# Fitting a minibinder to a helical face of a RelE/ParE toxin

How does a small protein grip a surface that is both oily and charged? The target, a type II toxin-antitoxin system RelE/ParE family toxin from Rhodobacterales, presents a largely helical face where leucines and aromatic rings lie among arginines and acidic side chains. A binder must cover the nonpolar patches without leaving the neighbouring charges stranded.

Target sequence: MAEWRLTAGSRADLRDIWAYSYDQWGEARASSYLSELEERFERLARLPFRDWGDIRPGLRSSRAERHVVFWQFDAEGVPAIAAILHERMNFLDHLKQRMGPTPE

Starting binder, 88 residues: DDEDDDEDLSLAEVVERLFRIARAFVANGKPPDEDERRFIDRNFDRLFENRGGTRDARRLFFMLQRIFTSPDPEKLREDFRAFLRRLR

Folding the sequences together gives this model.
């Protein structure tokens, strides 16, 4: 079982995803969907990825169900998830707004 | 616990309390009181500080938060019952 962690932004994303799913389909489907996302989180280091280094060095994305997970390895080599965006979102606008072109 | 603050509780102790709160709600219709709500809110980030928490604890946390925003929390009681049943 591989390690992963969320950031404040991606924790809020996951909360919003669960709340939306709960409202649309009920508890059982919402919980199942989160399980599917978390299974993908466990495999991020081994999954295909898209490079987003122009936004932030080392930033990658990987598909997870109807969402795209934006992540990078932290200093200890653990995937740190920066954002979880619905596949229909404009990723560039959301990433620039949330992360900005400057690391700080 | 022997360490200073609210942060003295182990993650396992936090999870155990979350489940105790949920079981009381299912058994007696007793939703979390104000102290329990503050406990739930204060410990949210700890469920994500390492790989651990459990999937079940994170889902339980989200379900408990729904009680605080629901106009009719009694309707959530059956969802909690079903959730707890699936854990066995």
């Amino acid at each position: 079982m591989a390690e992963w962690r969320l950031t404040a932004g991606s924790r809020a994303d996951l909360r919003d995803i669960w709340a939306y799913s709960y409202d649309q389909w009920g508890e059982a489907r919402a919980s199942s969907y989160l399980s599917e996302l978390e299974e993908r989180f466990e495999r991020l280091a081994r999954l295909p990825f898209r490079d987003w280094g122009d936004i932030r060095p080392g930033l990658r994305s990987s598909r997870a169900e109807r969402h795209v997970v934006f992540w990078q390895f932290d200093a200890e080599g653990v995937p740190a998830i920066a954002a979880i965006l619905h596949e229909r979102m404009n990723f560039l606008d959301h990433l620039k707004q949330r992360m900005g072109p400057t690391p700080e | 616990d022997d360490e200073d603050d609210d942060e003295d509780l182990s993650l396992a102790e936090v999870v155990e309390r979350l489940f105790r709160i949920a079981r009381a709600f299912v058994a007696n219709g007793k939703p979390p009181d104000e102290d329990e709500r503050r406990f739930i809110d204060r410990n949210f980030d700890r469920l994500f500080e390492n790989r651990g928490g459990t999937r079940d604890a994170r889902r339980l946390f989200f379900m408990l938060q729904r009680i605080f925003t629901s106009p009719d929390p009694e309707k959530l009681r059956e969802d909690f019952r079903a959730f707890l049943r699936r854990l066995r």

Every structure here is computed, and each verdict on binding comes from assessing a modelled interface, not from an experiment. Mutations are always in the binder. Each mutant is made from and compared with the reference, the best design so far.

## 1. D45Y + F62I + R66H

In the starting binder, D45 forms a salt bridge with target R11, and F62 lies against target L14, R15, W18 and L34. Binder R66 rests on target Y22 and pairs with D23.

The mutant is predicted to weaken binding. Y45 only grazes target R11, I62 keeps just W18, and H66 touches W18 and Y22 without pairing with D23. Lost salt bridges and thinner nonpolar coverage could both contribute.

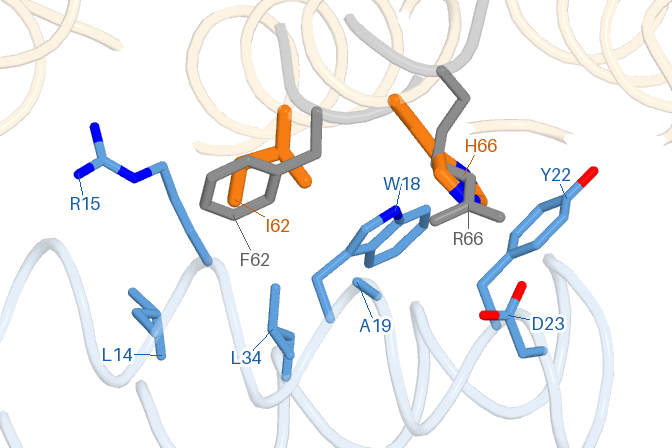
R66H and F62I near target L14, R15, W18, Y22 and D23, with old side chains gray, new ones orange and target residues blue. Here and below, any dashes link polar atoms that lie close in one sampled model; the description keeps to bonds found in a majority of the models.

## 2. F62L + M63L

Binder F62 spans the target's patch around W18, while M63 touches target E27.

Putting leucine at both positions is predicted to weaken binding. L62 holds target R15 and W18 but misses L14 and L34, and L63 contacts W18 instead of E27. Leucine's shorter reach at 62 may matter, though the two mutations are not separated.

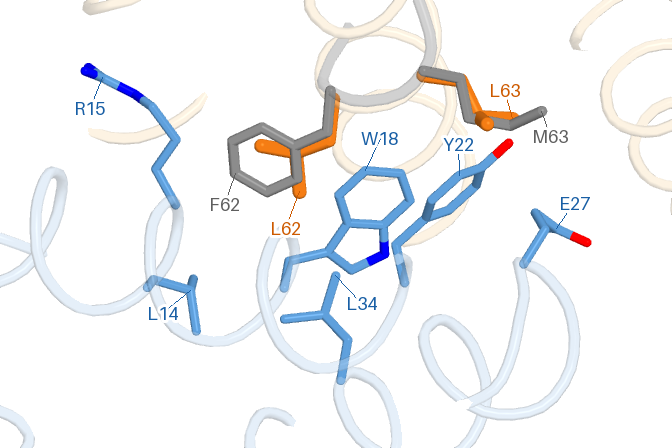
F62L and M63L beside target L14, R15, W18, E27 and L34.

## 3. F44L + R55K + Q65I

Binder F44 leans on target R11, R55 forms salt bridges with target E38 and E42, and Q65 brushes target R15.

Binding is predicted to weaken sharply. The mutant has no reliable docked position, so its contacts cannot be read. Lysine keeps arginine's charge but offers fewer hydrogen-bonding directions, which is only one possible cause.

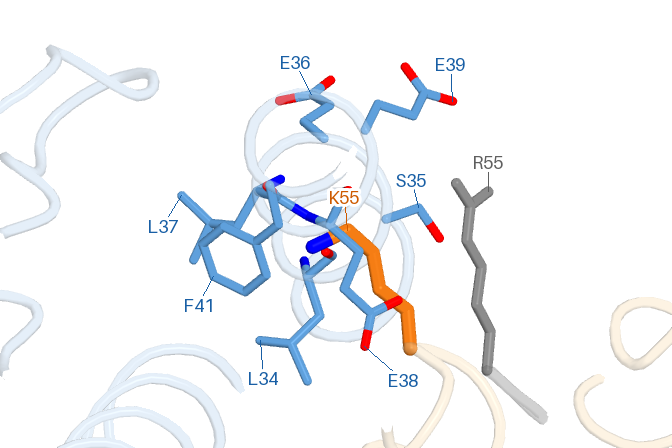
R55K near target S35, E38 and E39, with the mutant laid onto the reference pose.

## 4. R58L + F62Q + D79Y

Binder R58 pairs with target E38, F62 covers the target's L14 and W18 patch, and D79 hydrogen-bonds to target Y22.

This combination is predicted to weaken binding greatly, and its placement on the target is uncertain. Removing a charge partner and putting a polar amide against nonpolar surface are both plausible costs.

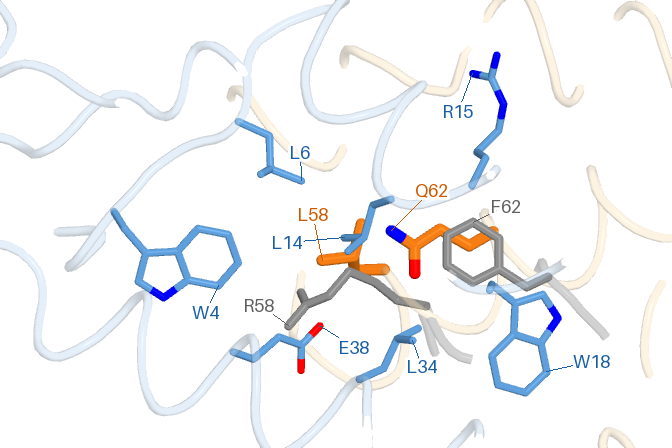
F62Q and R58L with target L14, W18, L34 and E38.

## 5. R51F + F62W + F83K

The binder's loop residue R51 touches target E3, F62 sits against target W18 and its neighbours, and F83 contacts target E27.

Much weaker binding is predicted, again without a trustworthy pose. Tryptophan may be too bulky at 62, or lysine at 83 may disturb the binder's own packing.

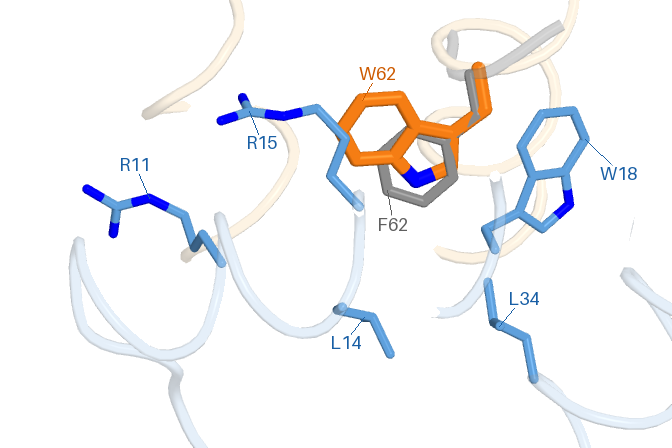
F62W among target L14, R15, W18 and L34, with the mutant laid onto the reference pose.

## 6. F48Y + R51F + R66Y

Binder F48 lies on target L6 and L14, R51 touches target E3, and R66 meets target Y22 and D23.

The mutant is predicted to strengthen binding and becomes the reference. Y48 contacts target W4, L6 and E38, and hydrogen-bonds to E38. F51 reaches target W4, E38 and E42, while Y66 spreads across target W18, A19 and Y22.

The broader aromatic contact and new hydrogen bond apparently outweigh the salt bridges lost from binder positions 55 and 66. R51F also appeared in mutant 5, so it is not ruinous in every setting.

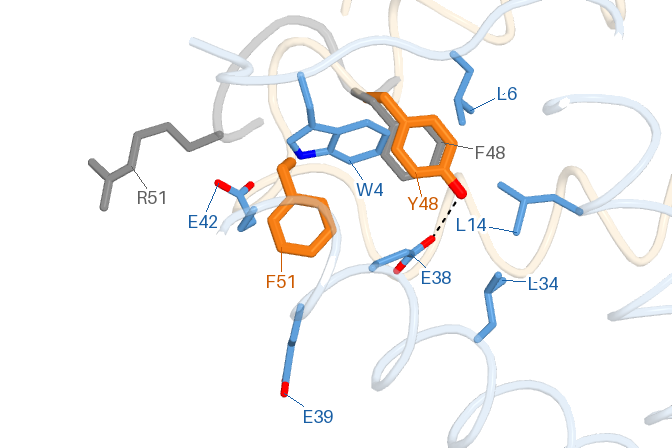
F48Y and R51F near target W4, L6, E38 and E42, with the old binder laid onto the new pose.

## 7. Y48Q + F51H + Q65M

Binder Y48 and F51 both touch target W4 and E38, and Q65 now rests on target R15.

These mutations are predicted to weaken binding, and the binder shifts position. Q48 retains only target L6, H51 finds no lasting partner, and M65 hardly reaches target R15. Glutamine can form hydrogen bonds, but probably cannot replace the tyrosine ring's surface.

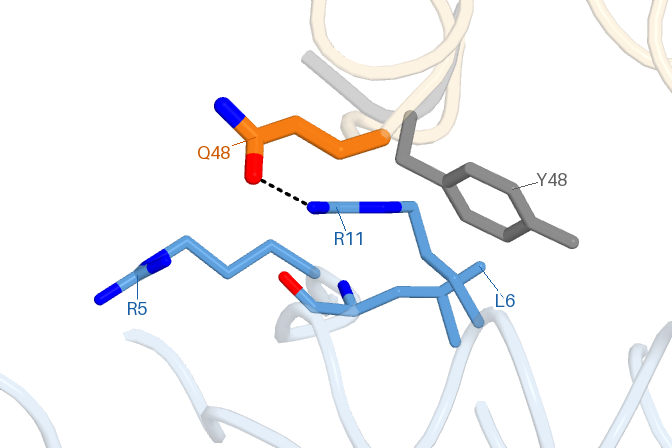
Y48Q near target R5, L6 and R11, with the old binder laid onto the new pose.

## 8. R58N + Q65E + K75I

Binder R58 pairs with target E38, Q65 lies against target R15, and K75 hydrogen-bonds to target Y22.

The prediction is weaker binding. E65 gains a salt bridge with target R15, but N58 and I75 lose touch with the target, and binder Y48 no longer packs against E38. The new charge pair seems not to repay those losses.

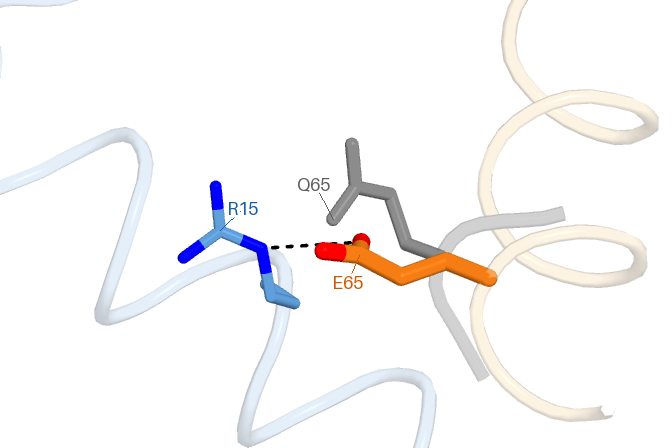
Q65E beside target R15.

## 9. F44Y + F51R + F80L

Binder F44 contacts target L6 and R11, and F51 touches target W4, E38 and E42. Binder F80 has no persistent target contact.

Together these are predicted to strengthen binding, and all are carried forward. Y44 lies along target R11 and R15 and hydrogen-bonds to the R11 backbone, while binder Y66 adds contact with target D23. Neither R51 nor L80 engages the target steadily.

The added hydroxyl is the most visible explanation, though an indirect effect of L80 is possible. The ring at 51 appears dispensable.

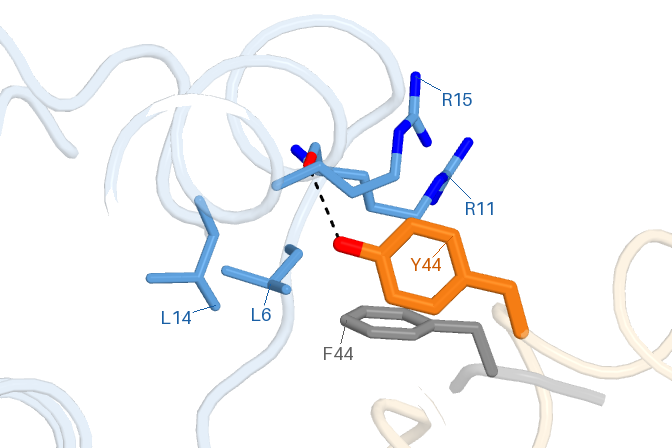
F44Y with target L6, R11, L14 and R15.

## 10. F62L + M63L

The pair from mutant 2 returns on the current reference. Binder F62 still covers target L14, R15, W18 and L34, and M63 now touches target W18 as well as E27.

Predicted binding is essentially unchanged, so the reference stays. L62 again gives up target L14 and L34, but this time L63 preserves methionine's contacts. That, or support from the new tyrosines, may explain why the same mutations are now tolerated.

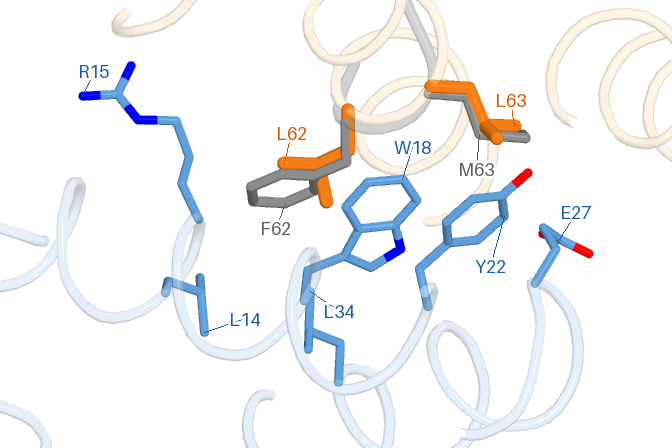
F62L and M63L near target L14, R15, W18, E27 and L34.

## 11. F19Q + D41E

Neither F19 in the binder's first helix nor D41 in its second makes steady contact with the target.

The pair is predicted to strengthen binding and joins the reference. E41 forms a salt bridge with target R15, plausibly because glutamate reaches one methylene farther than aspartate. Binder R59 also pairs with target E27. Q19 stays away from the interface, so contacts cannot explain any share it has in the gain.

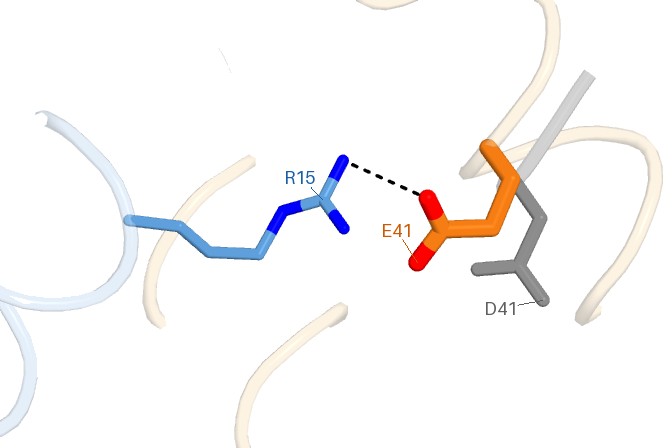
D41E beside target R15.

## 12. M63L + L76I

Binder M63 touches target W18 and E27, and L76 sits against target Y22.

Stronger binding is predicted, making this the new reference. L63 adds target Y22 to methionine's contacts, and I76 keeps Y22 while gaining a hydrogen bond to it involving the backbone. Binder K75 also packs against that ring, and F62 gains a backbone hydrogen bond with target W18. These branched side chains probably let the helices settle more closely around the target's aromatics.

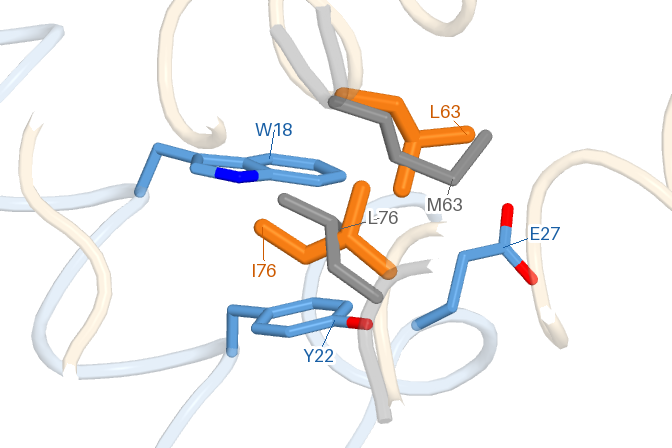
M63L and L76I with target W18, Y22 and E27.

## 13. Y48F + F62L

Binder Y48 contacts target W4, L6, L14 and E38, with a hydrogen bond to E38. Binder F62 covers target L14, R15, W18 and L34.

This mutant is predicted to weaken binding. F48 keeps only target L6 and L14, L62 keeps only W18, and binder R55 loses a salt bridge with target E39. Since F62L was tolerated in mutant 10, suspicion falls on the missing hydroxyl, although the background differs.

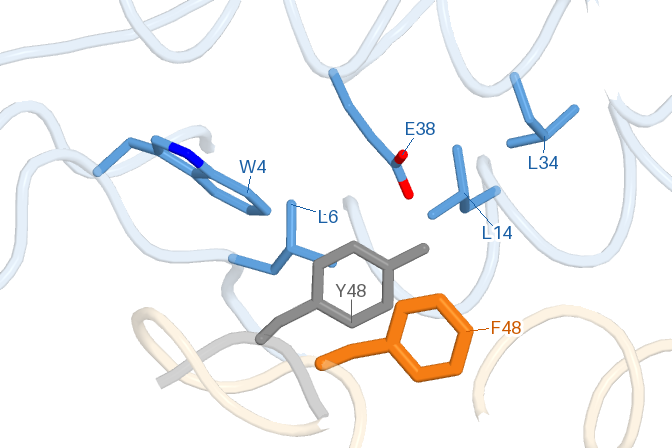
Y48F among target W4, L6, L14 and E38.

## 14. Y44F + Y48F + Y66N

The binder's Y44, Y48 and Y66 hydrogen-bond to the target's R11 backbone, E38 and D23, respectively. Y66 also covers target W18, A19 and Y22.

Replacing all three is predicted to weaken binding severely. Those hydrogen bonds vanish, F44 touches only target R11, and F48 only L6 and L14. N66 hydrogen-bonds to target W18 but supplies none of the ring's packing. The tyrosines likely serve as both polar anchors and nonpolar cover.

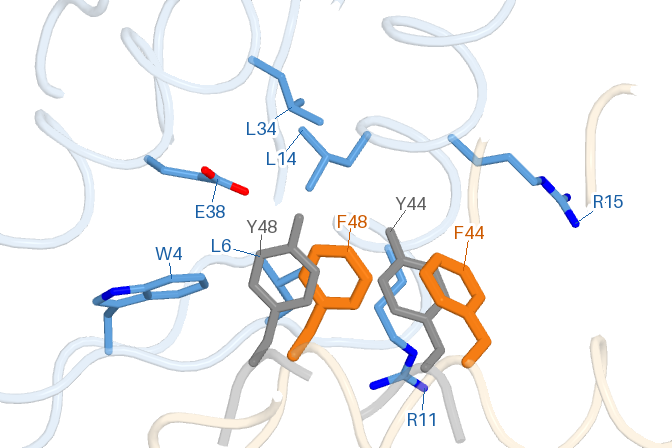
Y48F and Y44F near target W4, L6, R11, R15 and E38.

## 15. R58K + R59H + Y66W

Binder R58 pairs with target E38, R59 rests on target S31, and Y66 stretches from target W18 to D23.

A large loss of binding strength is predicted. K58 preserves the salt bridge, H59 hydrogen-bonds to target E27, and W66 covers target W18, A19 and Y22 but misses D23. Binder Y48 also loses packing against target W4 and E38. These conservative-looking substitutions may disturb the wider fit, though the contacts only partly explain so large a drop.

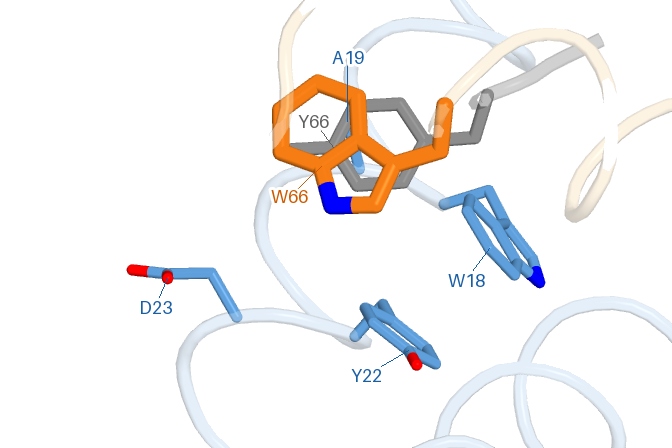
Y66W against target W18, A19, Y22 and D23.

## 16. Y48F + R86A

Binder Y48 links the target's W4, L6 and L14 patch to E38, whereas R86 only skims target E27.

The two mutations are predicted to weaken binding. F48 now touches just target L34, A86 has no stable contact, and binder R55 loses target S35 and E39. Because R86 contributed so little contact, this is the clearest hint that the hydroxyl at 48 matters.

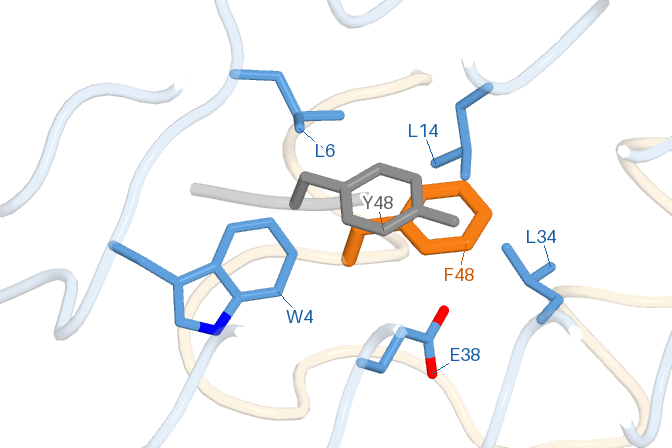
Y48F with target W4, L6, L14, L34 and E38.

## 17. Y48F + Y66E

Binder Y48 and Y66 each combine ring packing with a hydrogen bond to a target carboxylate, E38 and D23 respectively.

Binding is predicted to weaken markedly. F48 retains target W4, L6 and L14 but loses E38. E66 touches target W18 and Y22 and hydrogen-bonds to W18, but leaves A19 and D23. A negative charge near target D23 probably compounds the loss of the ring.

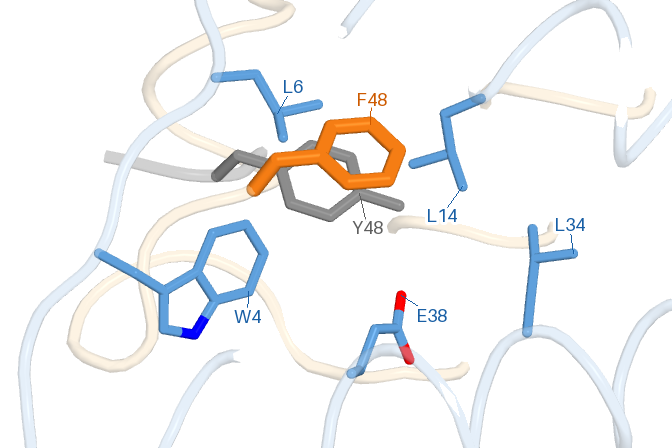
Y48F near target W4, L6, L14 and E38.

## 18. E49A + T69K

Binder E49, in a loop, and T69, in the third helix, have no consistent target partners.

The mutant is predicted to leave binding about the same and is not kept. A49 makes no lasting contact, and K69 brings a positive charge near target R15. Any repulsion appears small or offset elsewhere.

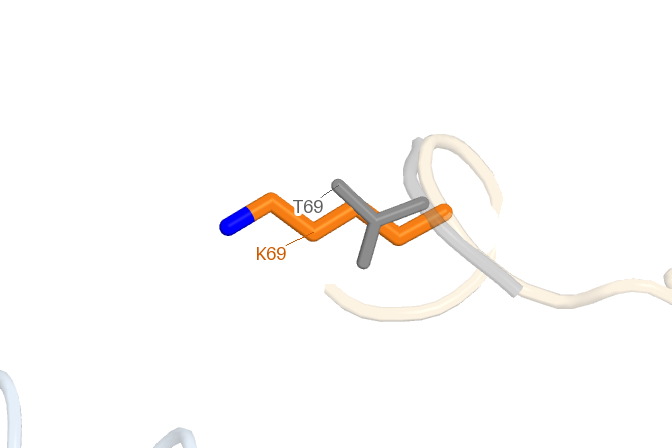
T69K, with no target residue close enough to be drawn.

## What the target wants

The best design is mutant 12, which is predicted to bind far more strongly than the start and has a confidently modelled interface. It carries F19Q + D41E + F44Y + F48Y + M63L + R66Y + L76I + F80L.

Final binder sequence: DDEDDDEDLSLAEVVERLQRIARAFVANGKPPDEDERRFIERNYDRLYENRGGTRDARRLFFLLQYIFTSPDPEKIREDLRAFLRRLR

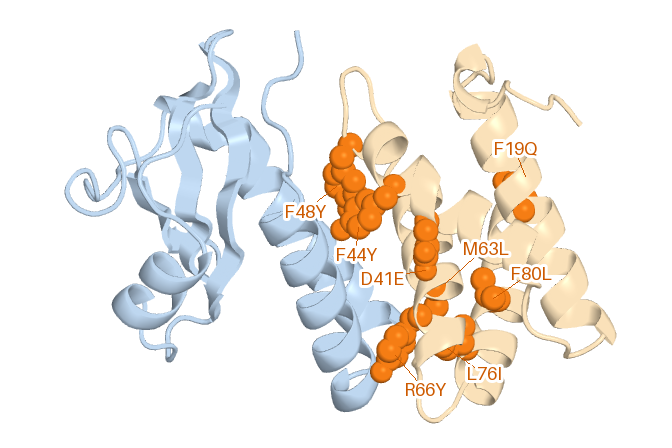
The final complex, with the target pale blue, the binder pale orange and side chains that differ from the start as orange spheres.

The predictions favor tyrosines at binder positions 44, 48 and 66, where a ring can cover nonpolar surface while bonding to a polar group: the target's R11 backbone, E38 and D23, respectively. Between them, they favor phenylalanine at 62 across target L14, R15, W18 and L34, although leucine was tolerated in one background. Binder L63 and I76, helped by K75 and D79, surround target Y22.

Around this core, the favored design matches charges, with binder D45 facing target R11, R55 facing E39 and R58 facing E38. Binder E41 arrived with a predicted gain, but its salt bridge is not among the final contacts.

Because mutations came in groups, these preferences are inferences. The predictions argue against removing the hydroxyl at 48, putting small polar, acidic or bulkier residues at 66, making 62 polar or larger, and giving up an established salt bridge for a peripheral one. They favor side chains that cover this target's oily patches while satisfying the polar groups beside them.